Q: The target is ubiquitin-related modifier 1 homolog from Dictyostelium discoideum.

Target sequence: MKVKIELSGGLELLFDKKKVHEIEFSDKNEIPLKDLILYMRDNLLKERSELFVVDDTVRPGILVLINDADWELFGGISYNVEDKDTIIFISTLHGG

Starting antibody Fv, numbered sequentially along each chain: VH: EVQLVQSGAEVKKPGSSVKVSCKASGGTLSNYETSWVRQAPGQGLEWMGGIAGGYGKPNYAQKFQGRVTITADESTSTAYMELSSLRSEDTAVYYCARRPVRRSASTDRSWSWGQGTLVTVSS VL: NFMLTQPHSVSESPGKTVTISCTRSSGSFEASSYYWYQQRPGSAPTTVIYRGDDKNSGVPDRFSGSIDSSSNSASLTISGLKTEDEADYYCQSLDVITLYRVFGGGTKLTVL

Predicted starting complex, target first:
Amino acid sequence: MKVKIELSGGLELLFDKKKVHEIEFSDKNEIPLKDLILYMRDNLLKERSELFVVDDTVRPGILVLINDADWELFGGISYNVEDKDTIIFISTLHGG
Amino acid sequence: EVQLVQSGAEVKKPGSSVKVSCKASGGTLSNYETSWVRQAPGQGLEWMGGIAGGYGKPNYAQKFQGRVTITADESTSTAYMELSSLRSEDTAVYYCARRPVRRSASTDRSWSWGQGTLVTVSS
Amino acid sequence: NFMLTQPHSVSESPGKTVTISCTRSSGSFEASSYYWYQQRPGSAPTTVIYRGDDKNSGVPDRFSGSIDSSSNSASLTISGLKTEDEADYYCQSLDVITLYRVFGGGTKLTVL
Repeated sequence: MKVKIELSGGLELLFDKKKVHEIEFSDKNEIPLKDLILYMRDNLLKERSELFVVDDTVRPGILVLINDADWELFGGISYNVEDKDTIIFISTLHGG
Repeated sequence: EVQLVQSGAEVKKPGSSVKVSCKASGGTLSNYETSWVRQAPGQGLEWMGGIAGGYGKPNYAQKFQGRVTITADESTSTAYMELSSLRSEDTAVYYCARRPVRRSASTDRSWSWGQGTLVTVSS
Repeated sequence: NFMLTQPHSVSESPGKTVTISCTRSSGSFEASSYYWYQQRPGSAPTTVIYRGDDKNSGVPDRFSGSIDSSSNSASLTISGLKTEDEADYYCQSLDVITLYRVFGGGTKLTVL
């Protein structure tokens, strides 16, 4: 499966200034969003993990859009990411 | 692949209301976002508001806040837009557009557009 | 709130390439929130590009979307221009804070 991740609101600074990440998981048709977030922490994040992840979810003050919609429409952290999903993480309180 | 059929043209007097319907040929509203966009004669496209999912809260453009009501009926796969306190400048073609936001047979998460509904406001 | 600015009109000859710009006035830039629509006279809009650079099903390969976040702009490029490409083109983006959708003013493409 292929997923497009976009980081905004200064959050990209924690990821070596790379705003868009296209990730492929060859052996999967879906993954829990929680697992995607931890994958990002462990494999993509370059700096202070607590500015991105707290208790296996995004830090308070990070907005999450799944396919241009508020992630709460999908059950938030309980969502299972599907092939060709686009997920935007936006920091509203991050300084950097 | 999704076909959107809108209700027919309407002629309205100033101060009245209009309610336009948008019926989809398939899919559940909970997997879709529906937007309402209007186009005055010779003008561009103007977003009025939208609703994501069958139980999502509608979101209204500031210009229409207080005059527009957007609803959806999951059982009929139909979205509605009602515009009240009509004025002559509300004369326009009103479009609905729908896109999947999750679990769709289509791999495209792009907008499908209805045929448009002409609303003419005249005395 | 932000504005999307498009040129009012562009023109080019058949077989050539045209690029239509869409520049965001302020705020953060989310490349994945951009859409392009084609509208022929008397018709409803149709989607050409979604998510910044993904082509809608059935859109010819000569259409492409691109993003330049350093200039806060999205672009629609049409190569091998044909007379049937003559239409109005609109960009649209999402304000990720308010979840409002913002349209550009539209660009009239003339094929000479």

A: All structures and outcomes here are computed predictions, untested by experiment.

Q: The first trial changes heavy Arg103 to Leu, heavy Arg109 to Tyr and light Ile97 to Leu. Both CDR-H3 arginines form salt bridges with target Glu82, Arg109 also with Asp85, while Ile97 grazes the target. Is predicted binding weaker or stronger?

A: Neither, so the starting design remains the incumbent, the best so far. Leu103 rests against target Lys84, and Tyr109 hydrogen-bonds to target Asn67 and Asp85. Heavy Arg102 takes over the Glu82 bridge, which may offset the losses.

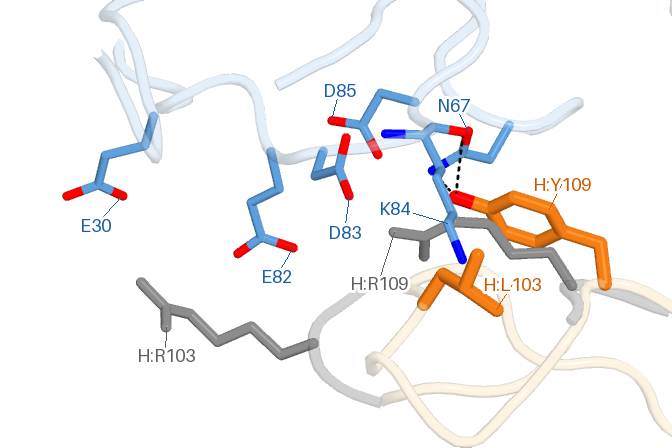
Heavy Arg109 to Tyr and Arg103 to Leu, old side chains gray and new orange, with target Asn67, Glu82, Lys84 and Asp85 in blue. Dashes in these pictures mark polar contacts in a single prediction; a bond that most other predictions lack is treated as absent in the text.

Q: Next come heavy Arg103 to Lys and, in CDR-L2, light Arg51 to Ser and Asp53 to Tyr. The old residues bond to target Glu82, Asn67 and Lys4, respectively. Does this improve binding?

A: No, it is predicted to be roughly neutral, and the incumbent stays. Tyr53 lies along target Lys2 to Lys4 and bonds to the backbone there, perhaps compensating for the lost salt bridges.

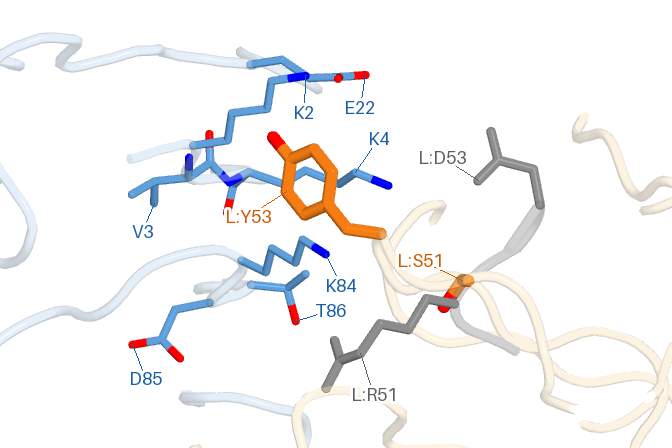
Light Asp53 to Tyr and Arg51 to Ser near target Lys2, Val3 and Lys4, with the old binder overlaid on the new pose.

Q: Take heavy Arg109 to Asn, light Tyr35 to Asn and light Leu94 to Tyr. Arg109 pairs with target Glu82 and Asp85, and the others touch target Asp68. Does the binder become less sticky?

A: No, slightly stickier in the prediction, making this the incumbent. Neither asparagine holds a steady contact, but Tyr94 meets target Leu65 and bonds to Asp68. Heavy Arg102 and Ser104 now engage Glu82. No single substitution can take the credit.

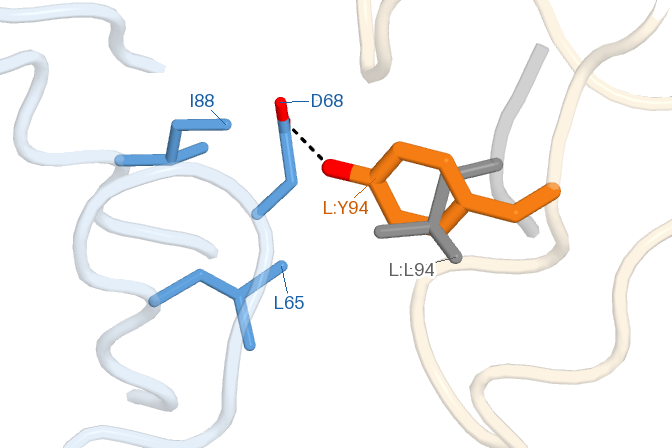
Light Leu94 to Tyr beside target Leu65, Asp68 and Ile88.

Q: Light Glu30 in CDR-L1 now pairs with target Lys19, and light Tyr94 touches target Leu65 and Asp68. Weaker or stronger with Glu30 to Ile and Tyr94 back to Leu?

A: Predicted stronger, and both are carried forward. Leu94 still touches Asp68, while Ile30 lies against target strand residues Glu6 and Ile88. Light Ala31 and Ser32 regain backbone bonds to Glu6, suggesting that a nonpolar side chain helps seat this loop on the sheet.

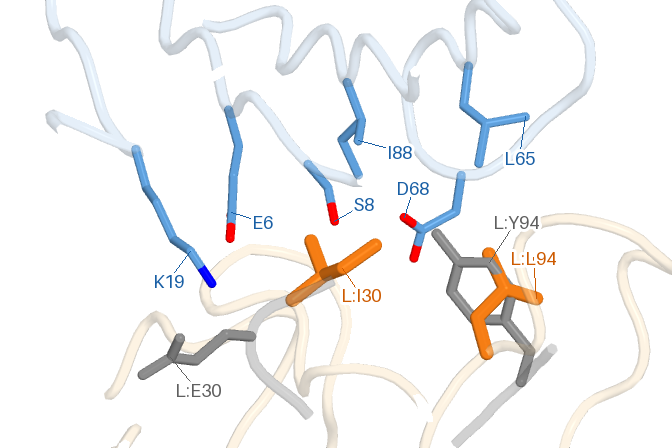
Light Tyr94 to Leu and Glu30 to Ile, with target Glu6, Lys19, Asp68 and Ile88.

Q: Now heavy Arg102 to Gln, heavy Arg103 to Gln and light Ile97 to Val. Arg102 contacts target Phe74 and Glu82, Arg103 contacts target Lys84 and Asp85, and Ile97 is peripheral. Does binding improve?

A: No, predicted binding is far worse. Gln102 keeps Phe74 but loses Glu82, and Gln103 turns to target Asn67. Heavy Val101 loses its backbone bond to Asn67 and its contact with Phe74, so the cost may lie in how CDR-H3 sits overall.

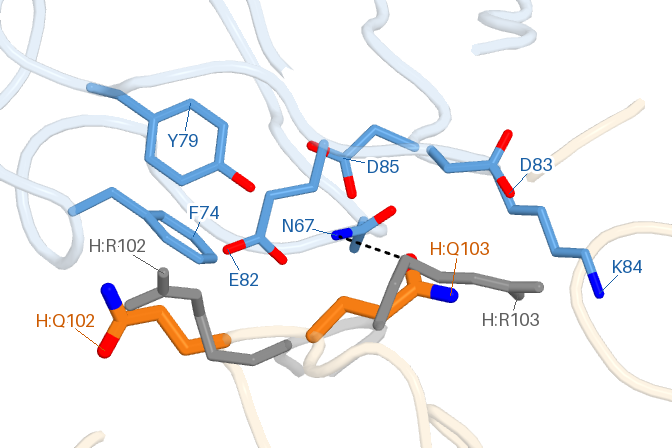
Heavy Arg103 to Gln and Arg102 to Gln among target Asn67, Phe74, Glu82 and Lys84.

Q: Consider heavy Arg99 to His, light Ala31 to Ser and light Ser33 to Leu. Arg99 bonds to the target backbone at Asn67 and Asp68, Ala31's backbone to target Glu6, and Ser33 to Asp68. Is this variant less sticky?

A: Yes, far less, as modelled. Ser31 adds a bond to Glu6, but His99 and Leu33 press against Asp68 without bonding to it, and heavy Val101 again loses its Asn67 bond. Crowding an acidic residue while removing its polar partners is a plausible penalty.

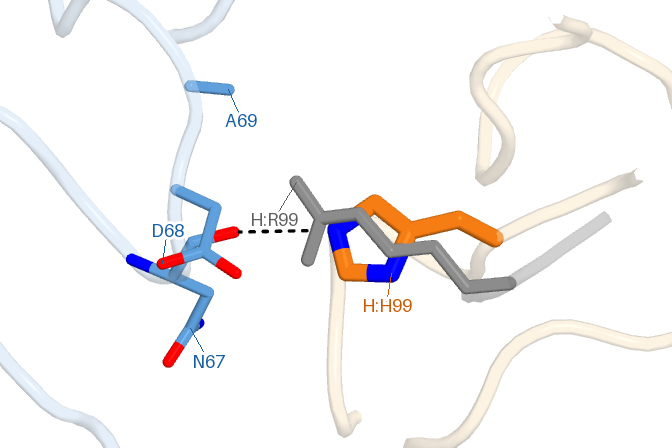
Heavy Arg99 to His beside target Asn67, Asp68 and Ala69.

Q: What about heavy Ala52 to Val, light Ser28 to Glu and light Ala31 to Ser? Ala52 touches target Leu73, Ser28 brushes target Lys19, and Ala31 has its backbone bond to target Glu6. Weaker or stronger?

A: Slightly stronger by prediction, giving a new incumbent. Val52 stays on Leu73. Glu28 forms a salt bridge with Lys19 and bonds to target Ser8 and Gly9, while Ser31 adds a side-chain bond to Glu6. These gains may outweigh repulsion between Glu28 and nearby target Glu12.

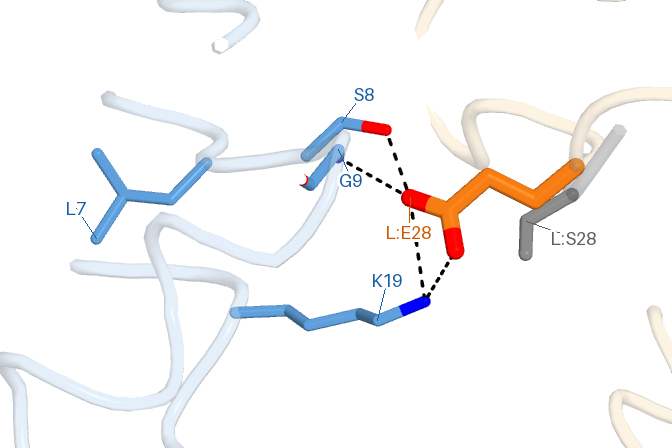
Light Ser28 to Glu near target Ser8, Gly9 and Lys19.

Q: This trial combines heavy Arg102 to His, light Glu28 to Ser and light Val96 to Asp. Arg102 contacts target Phe74, Tyr79 and Glu82, Glu28 holds that polar network, and Val96 in CDR-L3 covers target Leu65 and Ile90. Does it help binding?

A: No, computed binding is far worse. His102 keeps the aromatic contacts without the salt bridge, while Ser28 and Asp96 hardly reach the target. A carboxylate probably suits that hydrophobic patch poorly, and losing Glu28's bonds may add to the cost.

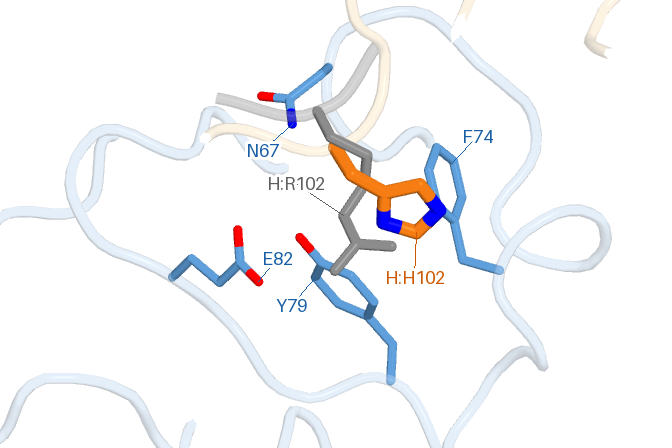
Heavy Arg102 to His with target Phe74, Tyr79 and Glu82.

Q: Heavy Tyr55 in CDR-H2 lies on target Leu73 and Phe74, light Glu28 pairs with target Lys19, and light Ser33 bonds to target Asp68. With Tyr55 to Gly, Glu28 to Ile and Ser33 to Tyr, does stickiness drop?

A: Yes, the predicted drop is large. The binder shifts position, Gly55 loses contact, and Ile28 cannot form the salt bridge. Tyr33 lies against target Lys4, Glu6, Val20 and Thr86 instead, perhaps because its ring cannot fit where serine sits.

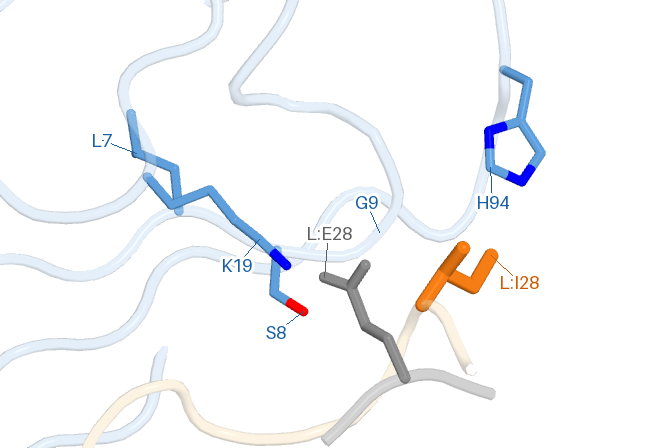
Light Glu28 to Ile near target Ser8, Gly9 and Lys19.

Q: Heavy Ser104 bonds to target Glu82, and light Ser31 to target Glu6. Weaker or stronger with Ser104 to Arg and Ser31 to Lys?

A: Weaker, the prediction says, although Arg104 forms a salt bridge with Glu82. Lys31 retains only the backbone bond, and target Lys4 loses its bond to light Ser32 and sits near light Arg51's like charge. Those costs may exceed the gain.

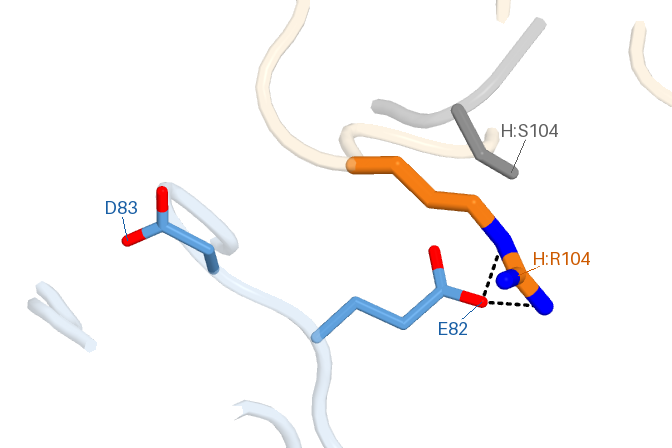
Heavy Ser104 to Arg beside target Glu82 and Asp83.

Q: On the light chain, take Glu28 to Trp, Ser32 to Glu and Arg101 to Ala. Glu28 bonds to target Ser8, Gly9 and Lys19, Ser32 to target Lys4 and Glu6, and Arg101 skims target Asp68. Does binding improve?

A: No, it is expected to be far worse. Trp28 trades the polar bonds for packing against target Gly9, Ile90 and Thr92, and Ala101 has no lasting contact. Glu32 pairs with Lys4 but approaches Glu6, so repulsion may compound the lost bonds.

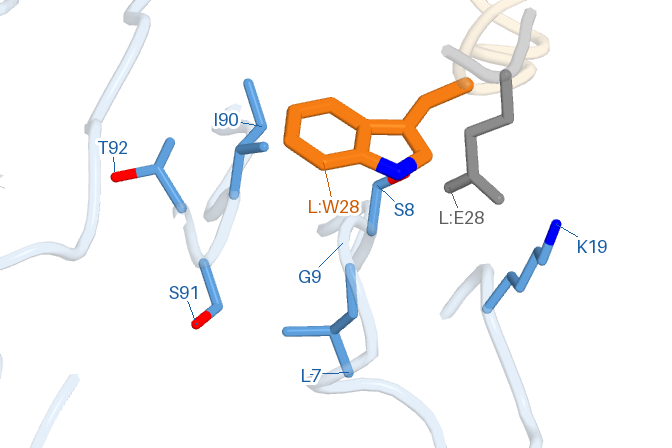
Light Glu28 to Trp with target Gly9, Lys19, Ile90 and Thr92.

Q: Next are heavy Arg103 to Tyr, light Ile30 to Leu and light Arg51 to Ser. Arg103 rests on target Lys84 and Asp85, Ile30 on target Glu6, Ser8 and Ile88, and Arg51 pairs with target Asp68. Is the binder less sticky?

A: No, about equally sticky in the model, so the incumbent stands. Tyr103 keeps Lys84, and Leu30 keeps Glu6 and Ile88, which may suffice. Ser51 gives up the salt bridge, suggesting it is dispensable here.

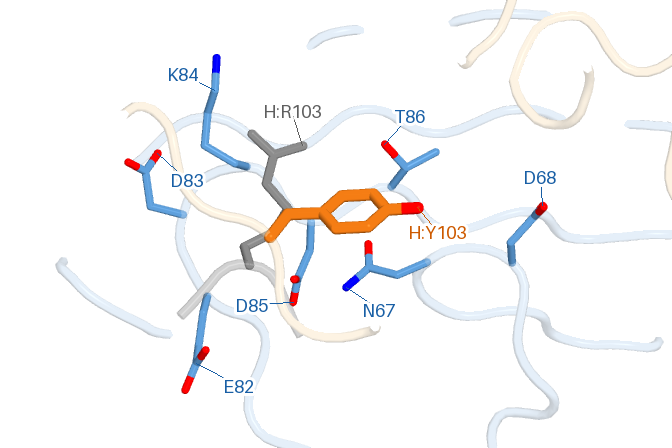
Heavy Arg103 to Tyr near target Asn67, Lys84 and Asp85.

Q: Heavy Ser104 still bonds to target Glu82, and light Glu28 to target Ser8, Gly9 and Lys19. Weaker or stronger with Ser104 to Lys and Glu28 to Asn?

A: Predicted weaker. Lys104 pairs with Glu82, while Asn28 keeps only the Gly9 backbone bond. The thinner network, a long cation at heavy 104, or both could be responsible.

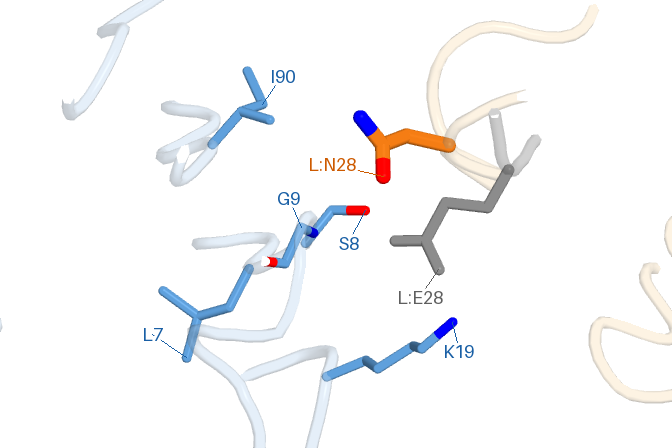
Light Glu28 to Asn beside target Ser8, Gly9 and Lys19.

Q: Heavy Tyr55 covers target Leu73 and Phe74, and heavy Arg102 contacts target Phe74, Tyr79 and Glu82. Do Tyr55 to Leu and Arg102 to His improve binding?

A: No, the prediction is roughly neutral, and neither is kept. Leu55 loses contact, while His102 retains the aromatic packing without the salt bridge. This suggests that the earlier large loss with His102 owes more to its light-chain companions at 28 and 96.

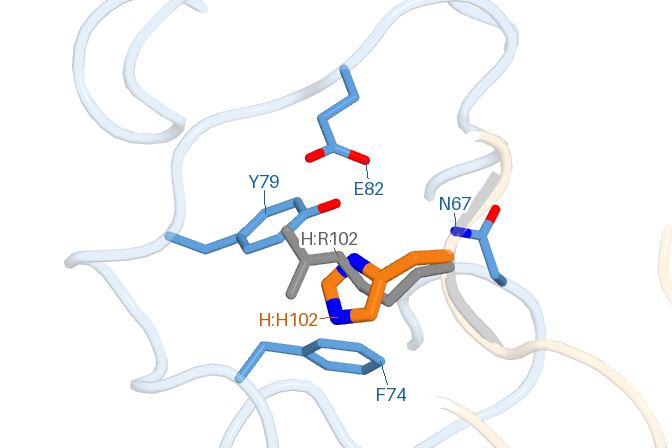
Heavy Arg102 to His among target Asn67, Phe74, Tyr79 and Glu82.

Q: Which design is best overall?

A: The incumbent from the seventh trial, predicted to bind far better than the start, with a confidently modelled interface. It carries heavy Ala52 to Val and Arg109 to Asn, plus light Ser28 to Glu, Glu30 to Ile, Ala31 to Ser and Tyr35 to Asn.

Its sequence: VH: EVQLVQSGAEVKKPGSSVKVSCKASGGTLSNYETSWVRQAPGQGLEWMGGIVGGYGKPNYAQKFQGRVTITADESTSTAYMELSSLRSEDTAVYYCARRPVRRSASTDNSWSWGQGTLVTVSS VL: NFMLTQPHSVSESPGKTVTISCTRSSGEFISSSYNWYQQRPGSAPTTVIYRGDDKNSGVPDRFSGSIDSSSNSASLTISGLKTEDEADYYCQSLDVITLYRVFGGGTKLTVL

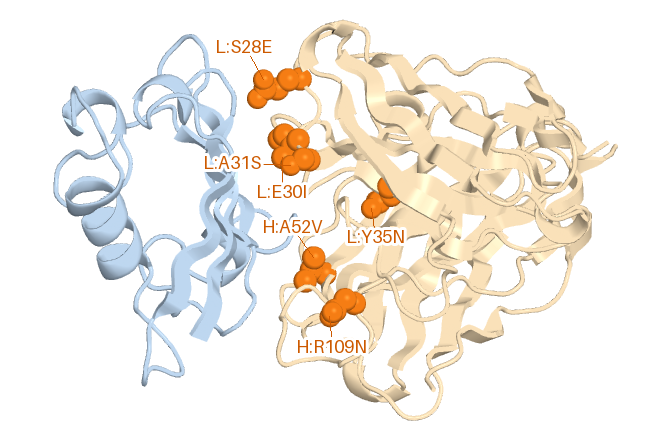
The whole final complex, target pale blue and binder pale orange, with side chains that differ from the start as orange spheres.

Q: What does this target want from a binder?

A: Because substitutions come in groups, individual preferences are inferences. Along CDR-L1, the predictions favor glutamate at light 28 for target Ser8, Gly9 and Lys19, and isoleucine or leucine at light 30 against target Ile88. They favor small hydrogen-bonding serines at light 31 to 33 for target Lys4, Glu6 and Asp68, and a nonpolar light 96 over target Leu65 and Ile90.

In CDR-H3, they favor keeping heavy Arg99 and Val101 bonded to the target loop around Asn67, arginine or histidine at heavy 102 against target Phe74 and Tyr79, and serine at heavy 104. Heavy 55, heavy 103 and light 51 appear more tolerant.

The predictions disfavor designs with bulk at light 33, acids at light 32 or 96, long cations at heavy 104, or glutamines at both heavy 102 and 103. A new salt bridge is no guarantee of better predicted binding when other polar contacts are lost.